The only tryptophan in this binding site sits on a helix that otherwise shows its partner mostly glutamates, with a few greasy side chains between them. The helix belongs to a bacterial DUF86 domain-containing protein, and the binder is a nanobody of 117 residues that reads the surface with its three variable loops, CDR1 to CDR3. Structures and binding effects alike were computed here; none was measured. Residues in both chains are numbered sequentially along the sequences shown.

Target sequence: MTRAVPLLLGELLEATDLIAQYTAELNFDDFAANIEKQDAVVRRLAVIGEAVKGLPEPFRAQYPEVPWRSIAGARDILVHEYFRVDLELAWEMVQTELPELARQVRRIMTAEGLASGGAL

Starting nanobody, the initial parent sequence: EVQLVESGGGLVQPGGSLRLSCVGSGRFLRYYYTGWYRQAPGQEPEFLARISFLGFTDYADSVKGRFTISRDLAKSTVYLQMDYLKPEDTAVYYCNAEKLVGNINAWGQGTQVTVSS

The first mutant carried p.Arg30Trp + p.Leu54Arg, in CDR1 and CDR2, and was predicted to bind much more weakly than the parent sequence. In the parent, Arg30 made only slight contact with the target's Ile77 and Leu89, while Leu54 packed against Ser70, Met93 and Glu97 and its backbone hydrogen-bonded with Ser70 and Glu97. The mutant could not be placed reliably, so its contacts cannot be read. A charged side chain may have suited Leu54's partly greasy spot poorly. The parent stayed unchanged.

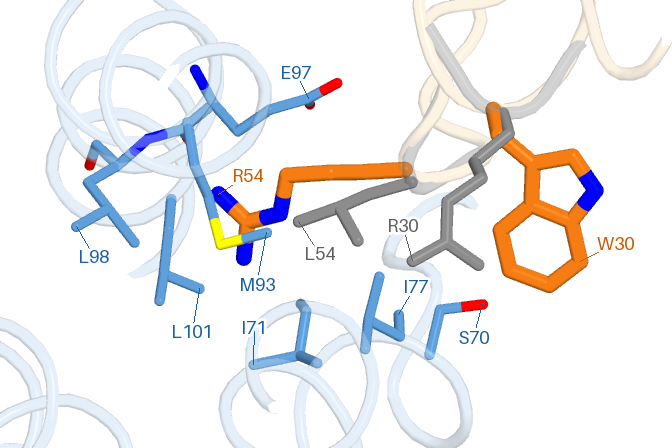
p.Arg30Trp + p.Leu54Arg laid onto the parent's pose, near target residues Ile77, Ser70, Met93 and Glu97 (old side chains gray, new ones orange, target blue). In every panel, a dashed line is a polar contact in that particular model; some don't hold up in repeat predictions, and the text doesn't count them.

Next came p.Ser52Tyr + p.Phe56Val, both in CDR2. This mutant was predicted to destabilize the complex strongly. Ser52 had hydrogen-bonded with the target's Glu97, and Phe56 had filled a patch made by Val66, Pro67, Ile71, Glu100, Leu101 and Gln104. Again no trustworthy placement emerged. Valine is smaller than phenylalanine and probably covered less of that patch, though the two mutations were not separated. Neither was kept.

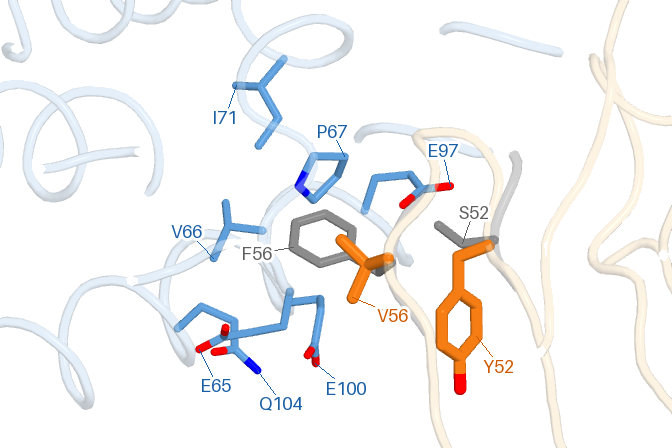
p.Ser52Tyr + p.Phe56Val laid onto the parent's pose, near target residues Pro67, Ile71, Glu97 and Glu100.

The mutant p.Tyr31Arg + p.Asp58Lys was predicted to bind more tightly than the parent. In CDR1, Tyr31 had hydrogen-bonded with the target's Asp86 and packed against Leu89; Arg31 instead formed salt bridges with Asp86 and Glu88. A positive charge plausibly suits this acidic corner. Residue 58, in CDR2, had no steady target contact before or after, so its share is unknown. Both mutations were carried forward into a new parent sequence.

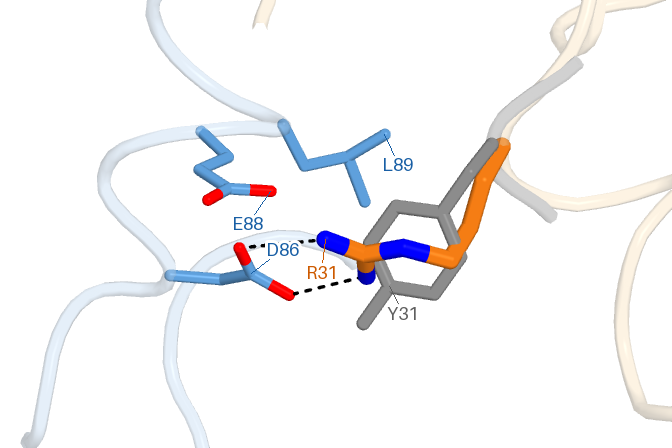
p.Tyr31Arg beside target residues Asp86, Glu88 and Leu89.

On that background, p.Phe56Val + p.Leu100Glu was predicted to bind much more weakly. Phe56 had packed against the target's Pro67, Ile71, Glu100, Leu101 and Gln104. Leu100, in CDR3, had packed against Glu92 and Gln95, with a backbone hydrogen bond to Glu92. The model gave no dependable pose for the mutant. Placing a glutamate beside the target's Glu92 probably invited charge repulsion, but the smaller Val56 may have contributed too. The parent was retained.

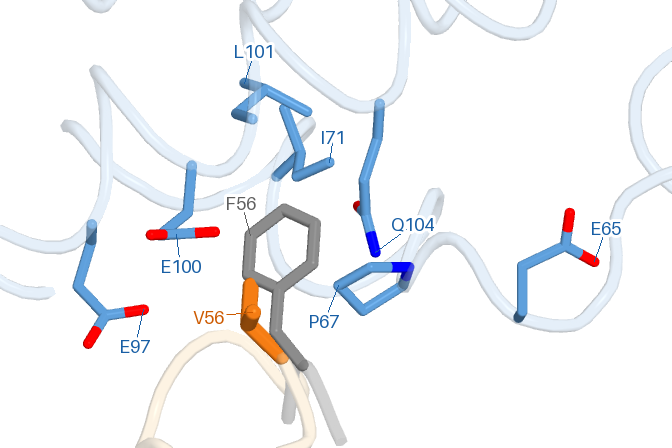
p.Phe56Val near target residues Pro67, Ile71, Glu100 and Leu101.

With p.Phe53Trp + p.Leu100Glu, the complex was again predicted to be strongly destabilized. Trp53 kept its packing against the target's Leu89 and Met93 and its backbone hydrogen bond to Glu97, but no longer packed against Glu92 or Glu97. Glu100 held no steady contact, and salt bridges from Arg31 to Asp86 and from Lys99 to Glu88 disappeared. Repulsion between the binder's new glutamate and this acidic surface is a likely factor, not an isolated one. The parent stood.

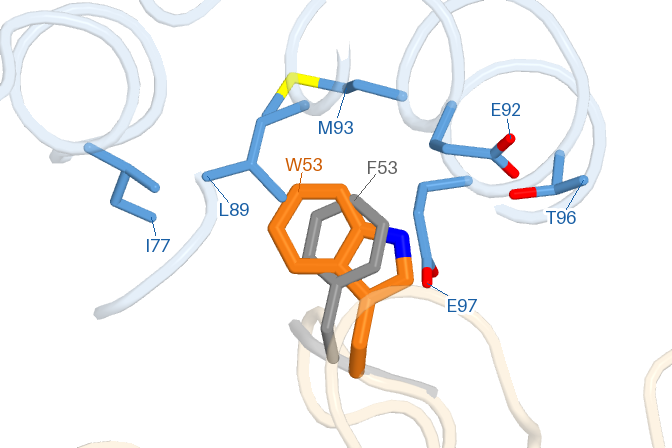
p.Phe53Trp among target residues Leu89, Glu92, Met93 and Glu97.

The triple mutant p.Arg31Tyr + p.Lys58Asp + p.Lys99Gly was predicted to bind much more weakly. Tyr31 packed against the target's Asp86 and Leu89 but replaced a residue that had bridged Asp86 and Glu88. Gly99, in CDR3, lost the salt bridge that Lys99 had made with Glu88. Residue 58 touched nothing steadily in either version, and Phe56 lost its packing against Ile71. Removing positive charge from an acidic region is the simplest explanation. The parent kept all three of its original residues.

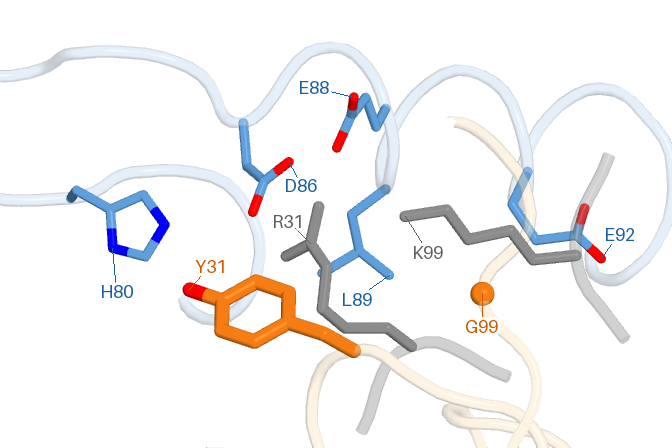
p.Arg31Tyr + p.Lys99Gly near target residues Asp86, Glu88 and Leu89.

A different combination, p.Arg31Tyr + p.Tyr32Ile + p.Glu98Arg, was also predicted to destabilize the complex strongly. The binder took up a different pose: Tyr31 now packed against the target's Gly73 and Ile77, while Arg98, in CDR3, bridged Asp86 and Glu88 and packed against Leu89. Ile32 had no steady contact, as Tyr32 had had none. The new arginine thus recovered the lost salt bridges, and the contacts do not explain why the prediction was so poor. Nothing was carried forward.

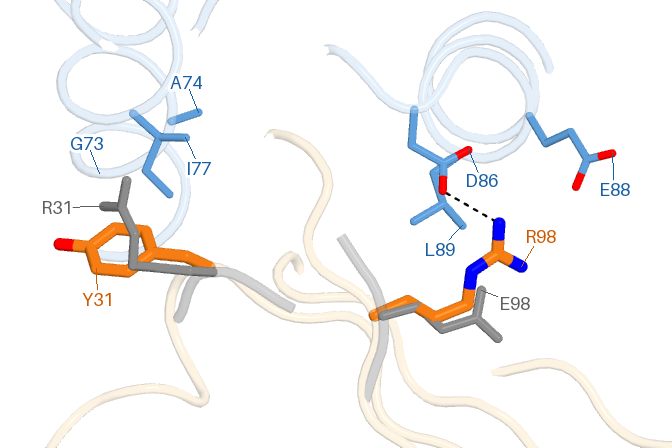
p.Arg31Tyr + p.Glu98Arg near target residues Gly73, Ile77, Asp86 and Glu88, with the old binder laid onto the new pose.

The mutant p.Arg31Gly + p.Lys99Thr + p.Leu100Pro was predicted to bind much more weakly. Gly31 made only fleeting contact with the target's Leu89, and Thr99 had no steady partner, so the salt bridges to Asp86 and Glu88 were gone. Pro100 still packed against Glu92 but lost the backbone hydrogen bond there; neighboring Val101 lost its own backbone bond to Glu92 and its packing against Glu88. Losing two positive charges probably hurt, alongside the disturbed CDR3. The parent remained in place.

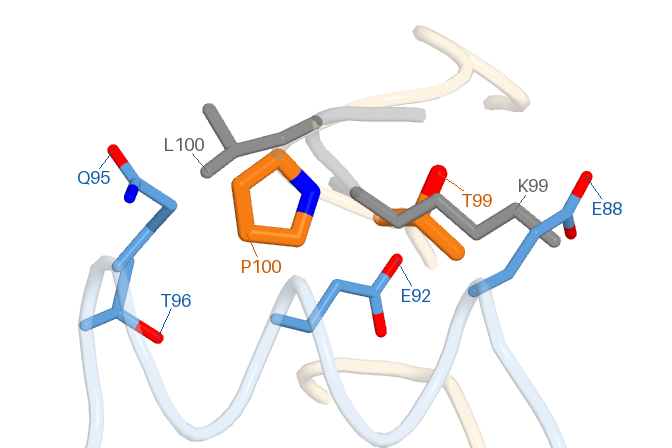
p.Lys99Thr + p.Leu100Pro near target residues Glu88, Glu92 and Gln95.

Then p.Tyr33Leu + p.Thr57Ile was tried, and this mutant was predicted to stabilize the complex. The contacts do not explain it. Tyr33, in CDR1, had hydrogen-bonded with the target's Thr96 and packed against Thr96 and Glu97, whereas Leu33 had no steady contact. Residue 57, in CDR2, had none before or after. Both mutations nevertheless entered the parent sequence.

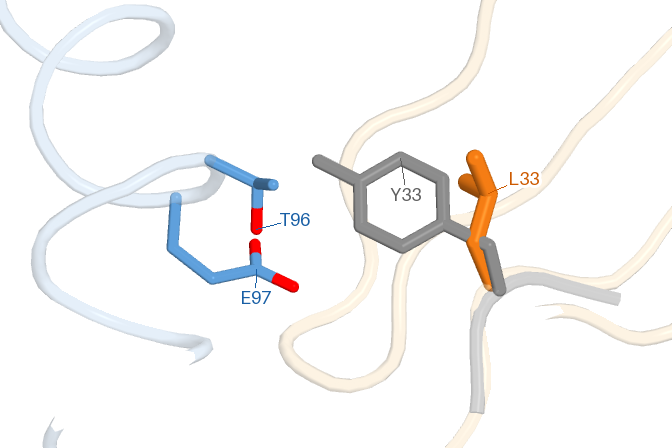
p.Tyr33Leu beside target residues Thr96 and Glu97.

Against this new parent, p.Phe56Glu + p.Val101His was predicted to bind far more weakly. Phe56 had packed against the target's Pro67, Ile71, Glu100, Leu101 and Gln104. Val101, in CDR3, had packed against Phe28, Glu88 and Trp91, with a backbone hydrogen bond to Glu92. No convincing pose was found for the mutant. A negative charge at 56 would face Glu100 and greasy neighbors, a poor match, though His101 could also have mattered. The parent was left alone.

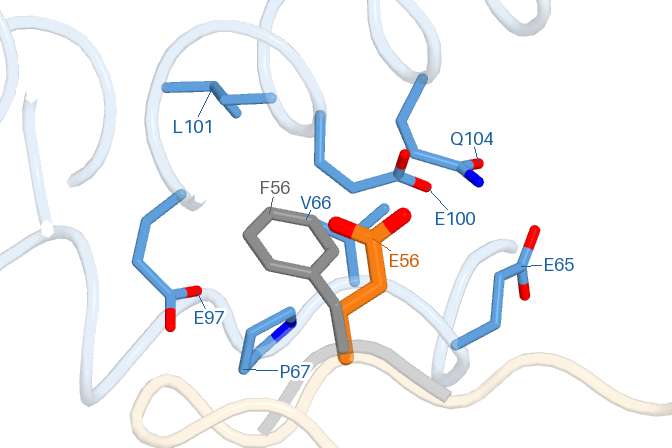
p.Phe56Glu laid onto the parent's pose, near target residues Pro67, Glu97, Glu100 and Leu101.

The mutant p.Arg31Tyr + p.Ile57Thr was predicted to bind more weakly, a plain loss rather than a large one. Tyr31 hydrogen-bonded with the target's Asp86 and packed against Asp86 and Leu89, but could not replace Arg31's salt bridges with Asp86 and Glu88. Residue 57 again lacked a steady contact in both versions. The lost charge pairing is the likelier cause, without excluding Thr57. Arg31 and Ile57 stayed.

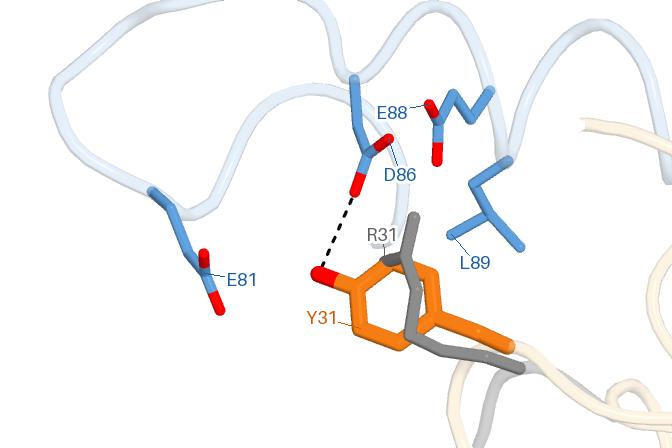
p.Arg31Tyr near target residues Asp86, Glu88 and Leu89.

For p.Phe56Leu + p.Val101Ala, the prediction was a strongly destabilized complex. Leu56 still packed against the target's Pro67, Glu100 and Leu101, and gained Glu97, but lost Ile71 and Gln104. Ala101 kept its backbone hydrogen bond to Glu92 and its packing against Glu88 while losing Phe28 and Trp91. The backbone of Ile57 gained a hydrogen bond to Gln104. Two smaller side chains probably left greasy surface less well covered. The parent did not change.

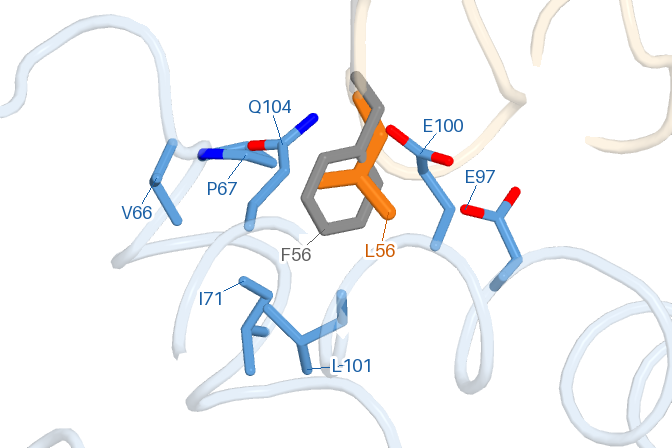
p.Phe56Leu near target residues Pro67, Ile71, Glu100 and Leu101.

A mutant with p.Arg31Ile + p.Phe56Met was predicted to bind more weakly, by a plain margin. Ile31 kept the packing against the target's Leu89 but had no charge with which to bridge Asp86 and Glu88. Met56 stayed against Pro67, Glu100 and Leu101, without Ile71 and Gln104. Lost charge at 31 and lost aromatic character at 56 could both have contributed. Neither mutation was adopted.

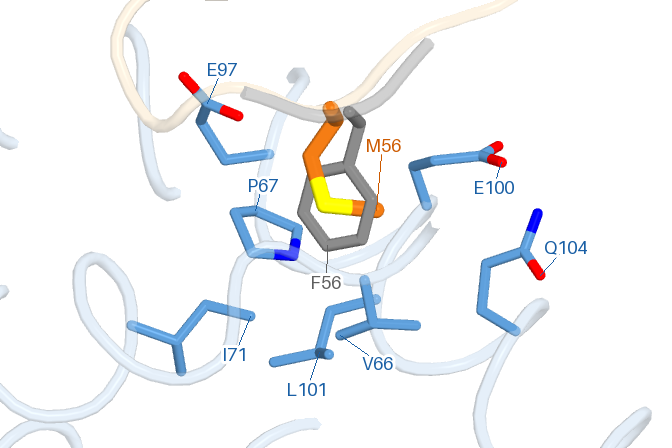
p.Phe56Met near target residues Pro67, Ile71, Glu100 and Leu101.

Three CDR1 mutations followed together: p.Arg27Thr + p.Tyr32Ile + p.Leu33Tyr. This mutant was predicted to bind more tightly than its parent. Ile32 packed against the target's Glu92 and Glu97, and the restored Tyr33 packed against Thr96; residue 27 had no steady contact either way. Arg31 lost its salt bridges, but Arg30 gained one with Asp86 and a side-chain hydrogen bond to the backbone of Ile77. Ser52 gained packing against Glu97, while Phe53 lost Glu92. The new contacts may outweigh those lost, with no single mutation isolated. All three were carried forward.

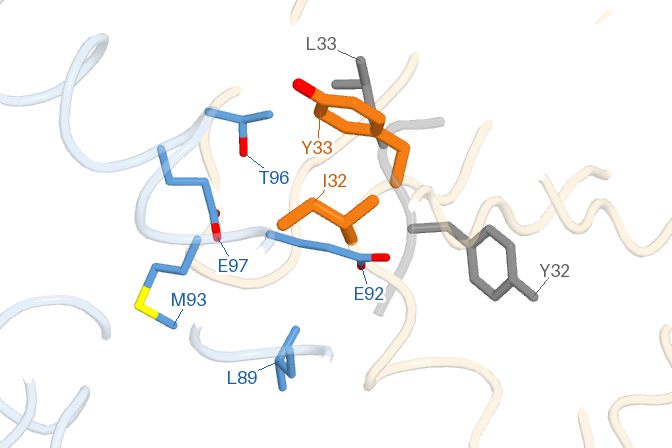
p.Tyr32Ile + p.Leu33Tyr among target residues Glu92, Thr96 and Glu97.

On the updated parent, p.Tyr33Ile + p.Phe56Trp + p.Leu100Asn was predicted to be much more weakly bound. Trp56 actually gained contacts, packing against the target's Val66 and Gln104 and hydrogen-bonding with Glu97. Elsewhere, Ile33 lost Thr96, Asn100 lost the backbone hydrogen bond to Glu92, and Ile32 lost its packing there. Arg30 gave up its bonds to Asp86 and Ile77, keeping only packing against Ile77, while Arg31 gained a hydrogen bond to His80 and packing against Leu89. The losses beyond position 56, including a charge pair, may have outweighed the gains. The parent was kept.

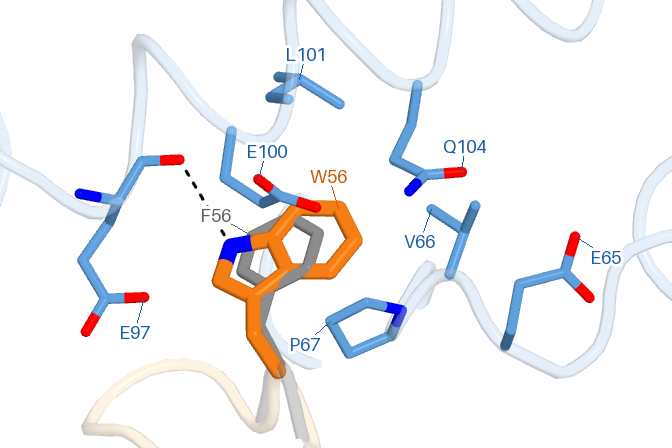
p.Phe56Trp near target residues Val66, Pro67, Glu97 and Gln104.

The pair p.Arg30Ser + p.Phe56Ile was predicted to destabilize the complex strongly. Ser30 had no steady contact, whereas Arg30 had bridged the target's Asp86, hydrogen-bonded with the backbone of Ile77 and packed against Leu89. Ile56 kept its neighbors except Ile71. The pose shifted: Arg31 picked up the salt bridge with Asp86 and Tyr33 gained contacts with Thr96 and Glu97, but Ile32 lost Glu92 and Glu97. Losing an aromatic ring at 56 may have mattered, since the charge pairing was partly recovered. Both mutations were dropped.

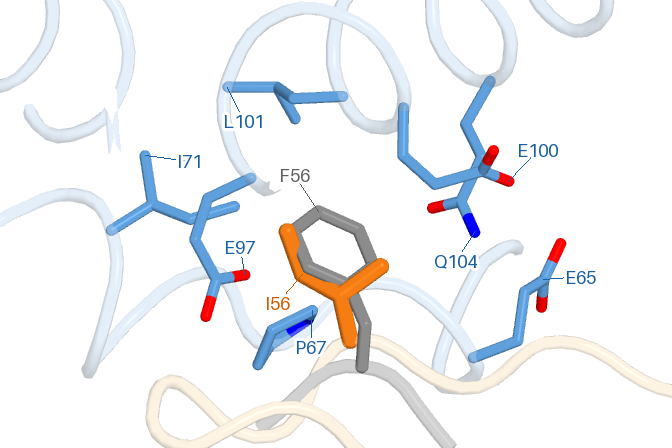
p.Phe56Ile near target residues Pro67, Ile71, Glu97 and Glu100.

In CDR2, p.Ser52Lys + p.Phe53Ile was predicted to bind much more weakly. Lys52 hydrogen-bonded with the backbone of the target's Thr96 and packed against Glu97, but did not keep Ser52's hydrogen bond to Glu97. Ile53 held Leu89 and its backbone bond to Glu97, gained Glu92, and lost Ile77 and Met93. Tyr33 gained hydrogen bonds to Glu92 and Thr96, yet Arg30 lost its bonds to Asp86 and Ile77. The smaller, non-aromatic residue at 53 probably covered the greasy patch less well. The parent stayed put.

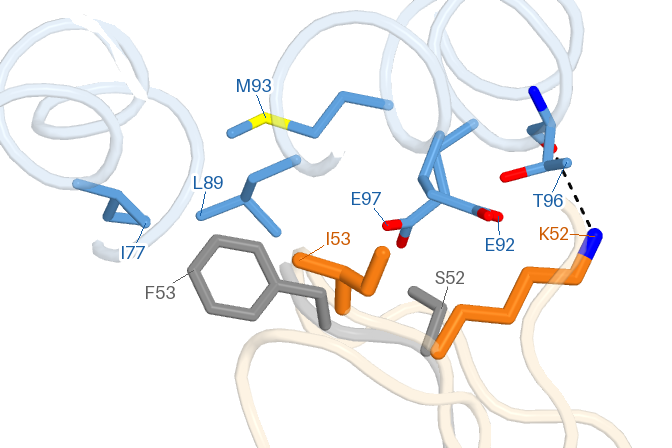
p.Ser52Lys + p.Phe53Ile among target residues Leu89, Met93, Thr96 and Glu97.

Another triple mutant, p.Phe53Met + p.Phe56Leu + p.Lys99Asn, was predicted to destabilize the complex strongly. Met53 packed against the target's Leu89, Glu92 and Glu97 but not Ile77 or Met93; Leu56 lost Ile71 and Leu101; and Asn99 lost the salt bridge with Glu88. The pose shifted, and Arg30's salt bridge with Asp86 vanished as well. Fewer charge pairs and two lost aromatic rings fit the prediction, though their shares are unknown. No mutation was retained.

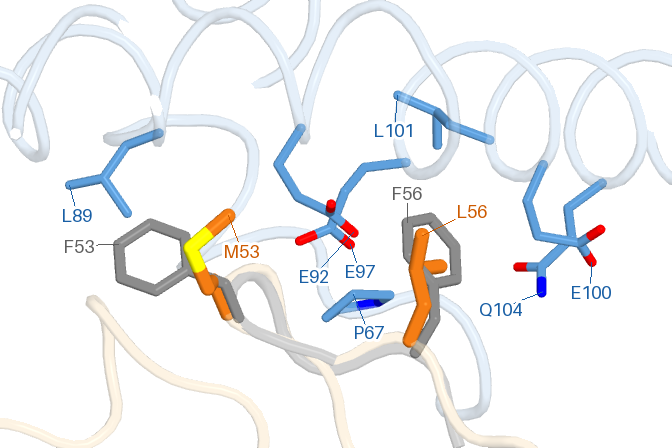
p.Phe53Met + p.Phe56Leu near target residues Leu89, Glu92, Glu100 and Leu101.

The last mutant, p.Tyr33Phe + p.Phe53Tyr, was predicted to bind much more weakly. Phe33 still packed against the target's Thr96, and Tyr53 kept every contact of Phe53: Ile77, Leu89, Met93 and the backbone hydrogen bond to Glu97. Arg30 lost its bonds to Asp86 and Ile77, although Arg31 regained a bridge to Asp86. Contacts at the mutated positions therefore do not explain the large drop; a polar hydroxyl at 53 near greasy neighbors is only a possible reason. The parent was unchanged.

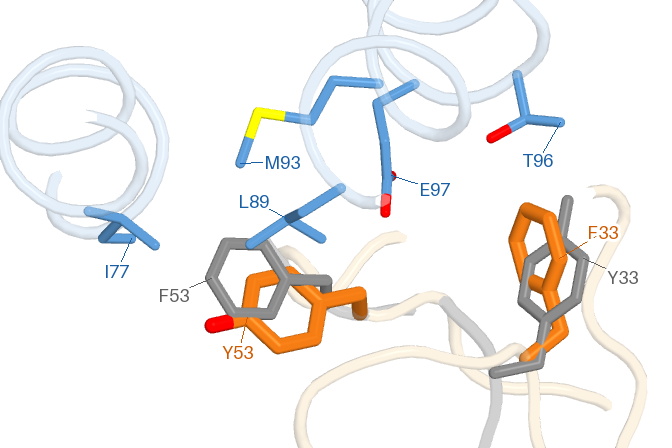
p.Tyr33Phe + p.Phe53Tyr near target residues Ile77, Leu89, Met93 and Thr96.

The best design was therefore the mutant that brought in Thr27, Ile32 and Tyr33, on top of the earlier Arg31, Ile57 and Lys58. It was predicted to bind much more tightly than the starting nanobody.

Final nanobody sequence: EVQLVESGGGLVQPGGSLRLSCVGSGTFLRRIYTGWYRQAPGQEPEFLARISFLGFIKYADSVKGRFTISRDLAKSTVYLQMDYLKPEDTAVYYCNAEKLVGNINAWGQGTQVTVSS

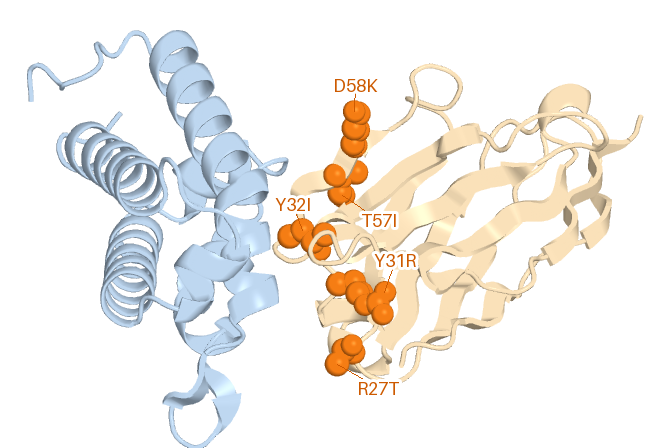
The whole final complex, with the target pale blue, the binder pale orange, and side chains that differ from the start as orange spheres.

The predictions favor a binder that pairs positive charge with this target's acidic rim while covering the greasy patches between. In CDR1, arginine at 30 or 31 can reach Asp86; Arg31 served first, and Arg30 took over in the final design. Lys99 answers Glu88, and the mutants lacking it all fared badly, though always with other changes. In CDR2, phenylalanine is favored at 53, against Ile77, Leu89 and Met93, and at 56, against Pro67, Ile71 and Leu101. No substitute at either position did well, not even larger or closely similar ones, but none was tested alone.

Leu54, Leu100 and Val101 are best left as compact, nonpolar residues, and Ser52 as a small polar one beside Glu97, with the same caution about combined changes. Ile32 appears useful in the final setting, whereas position 33 is less settled: leucine and tyrosine each appeared in an improved mutant. Residues 27, 57 and 58 showed no steady contacts in the final design, so their value remains unproven. Above all, the predictions advise against adding negative charge facing the glutamates, stripping away the arginine and lysine that answer them, or trimming the two CDR2 phenylalanines.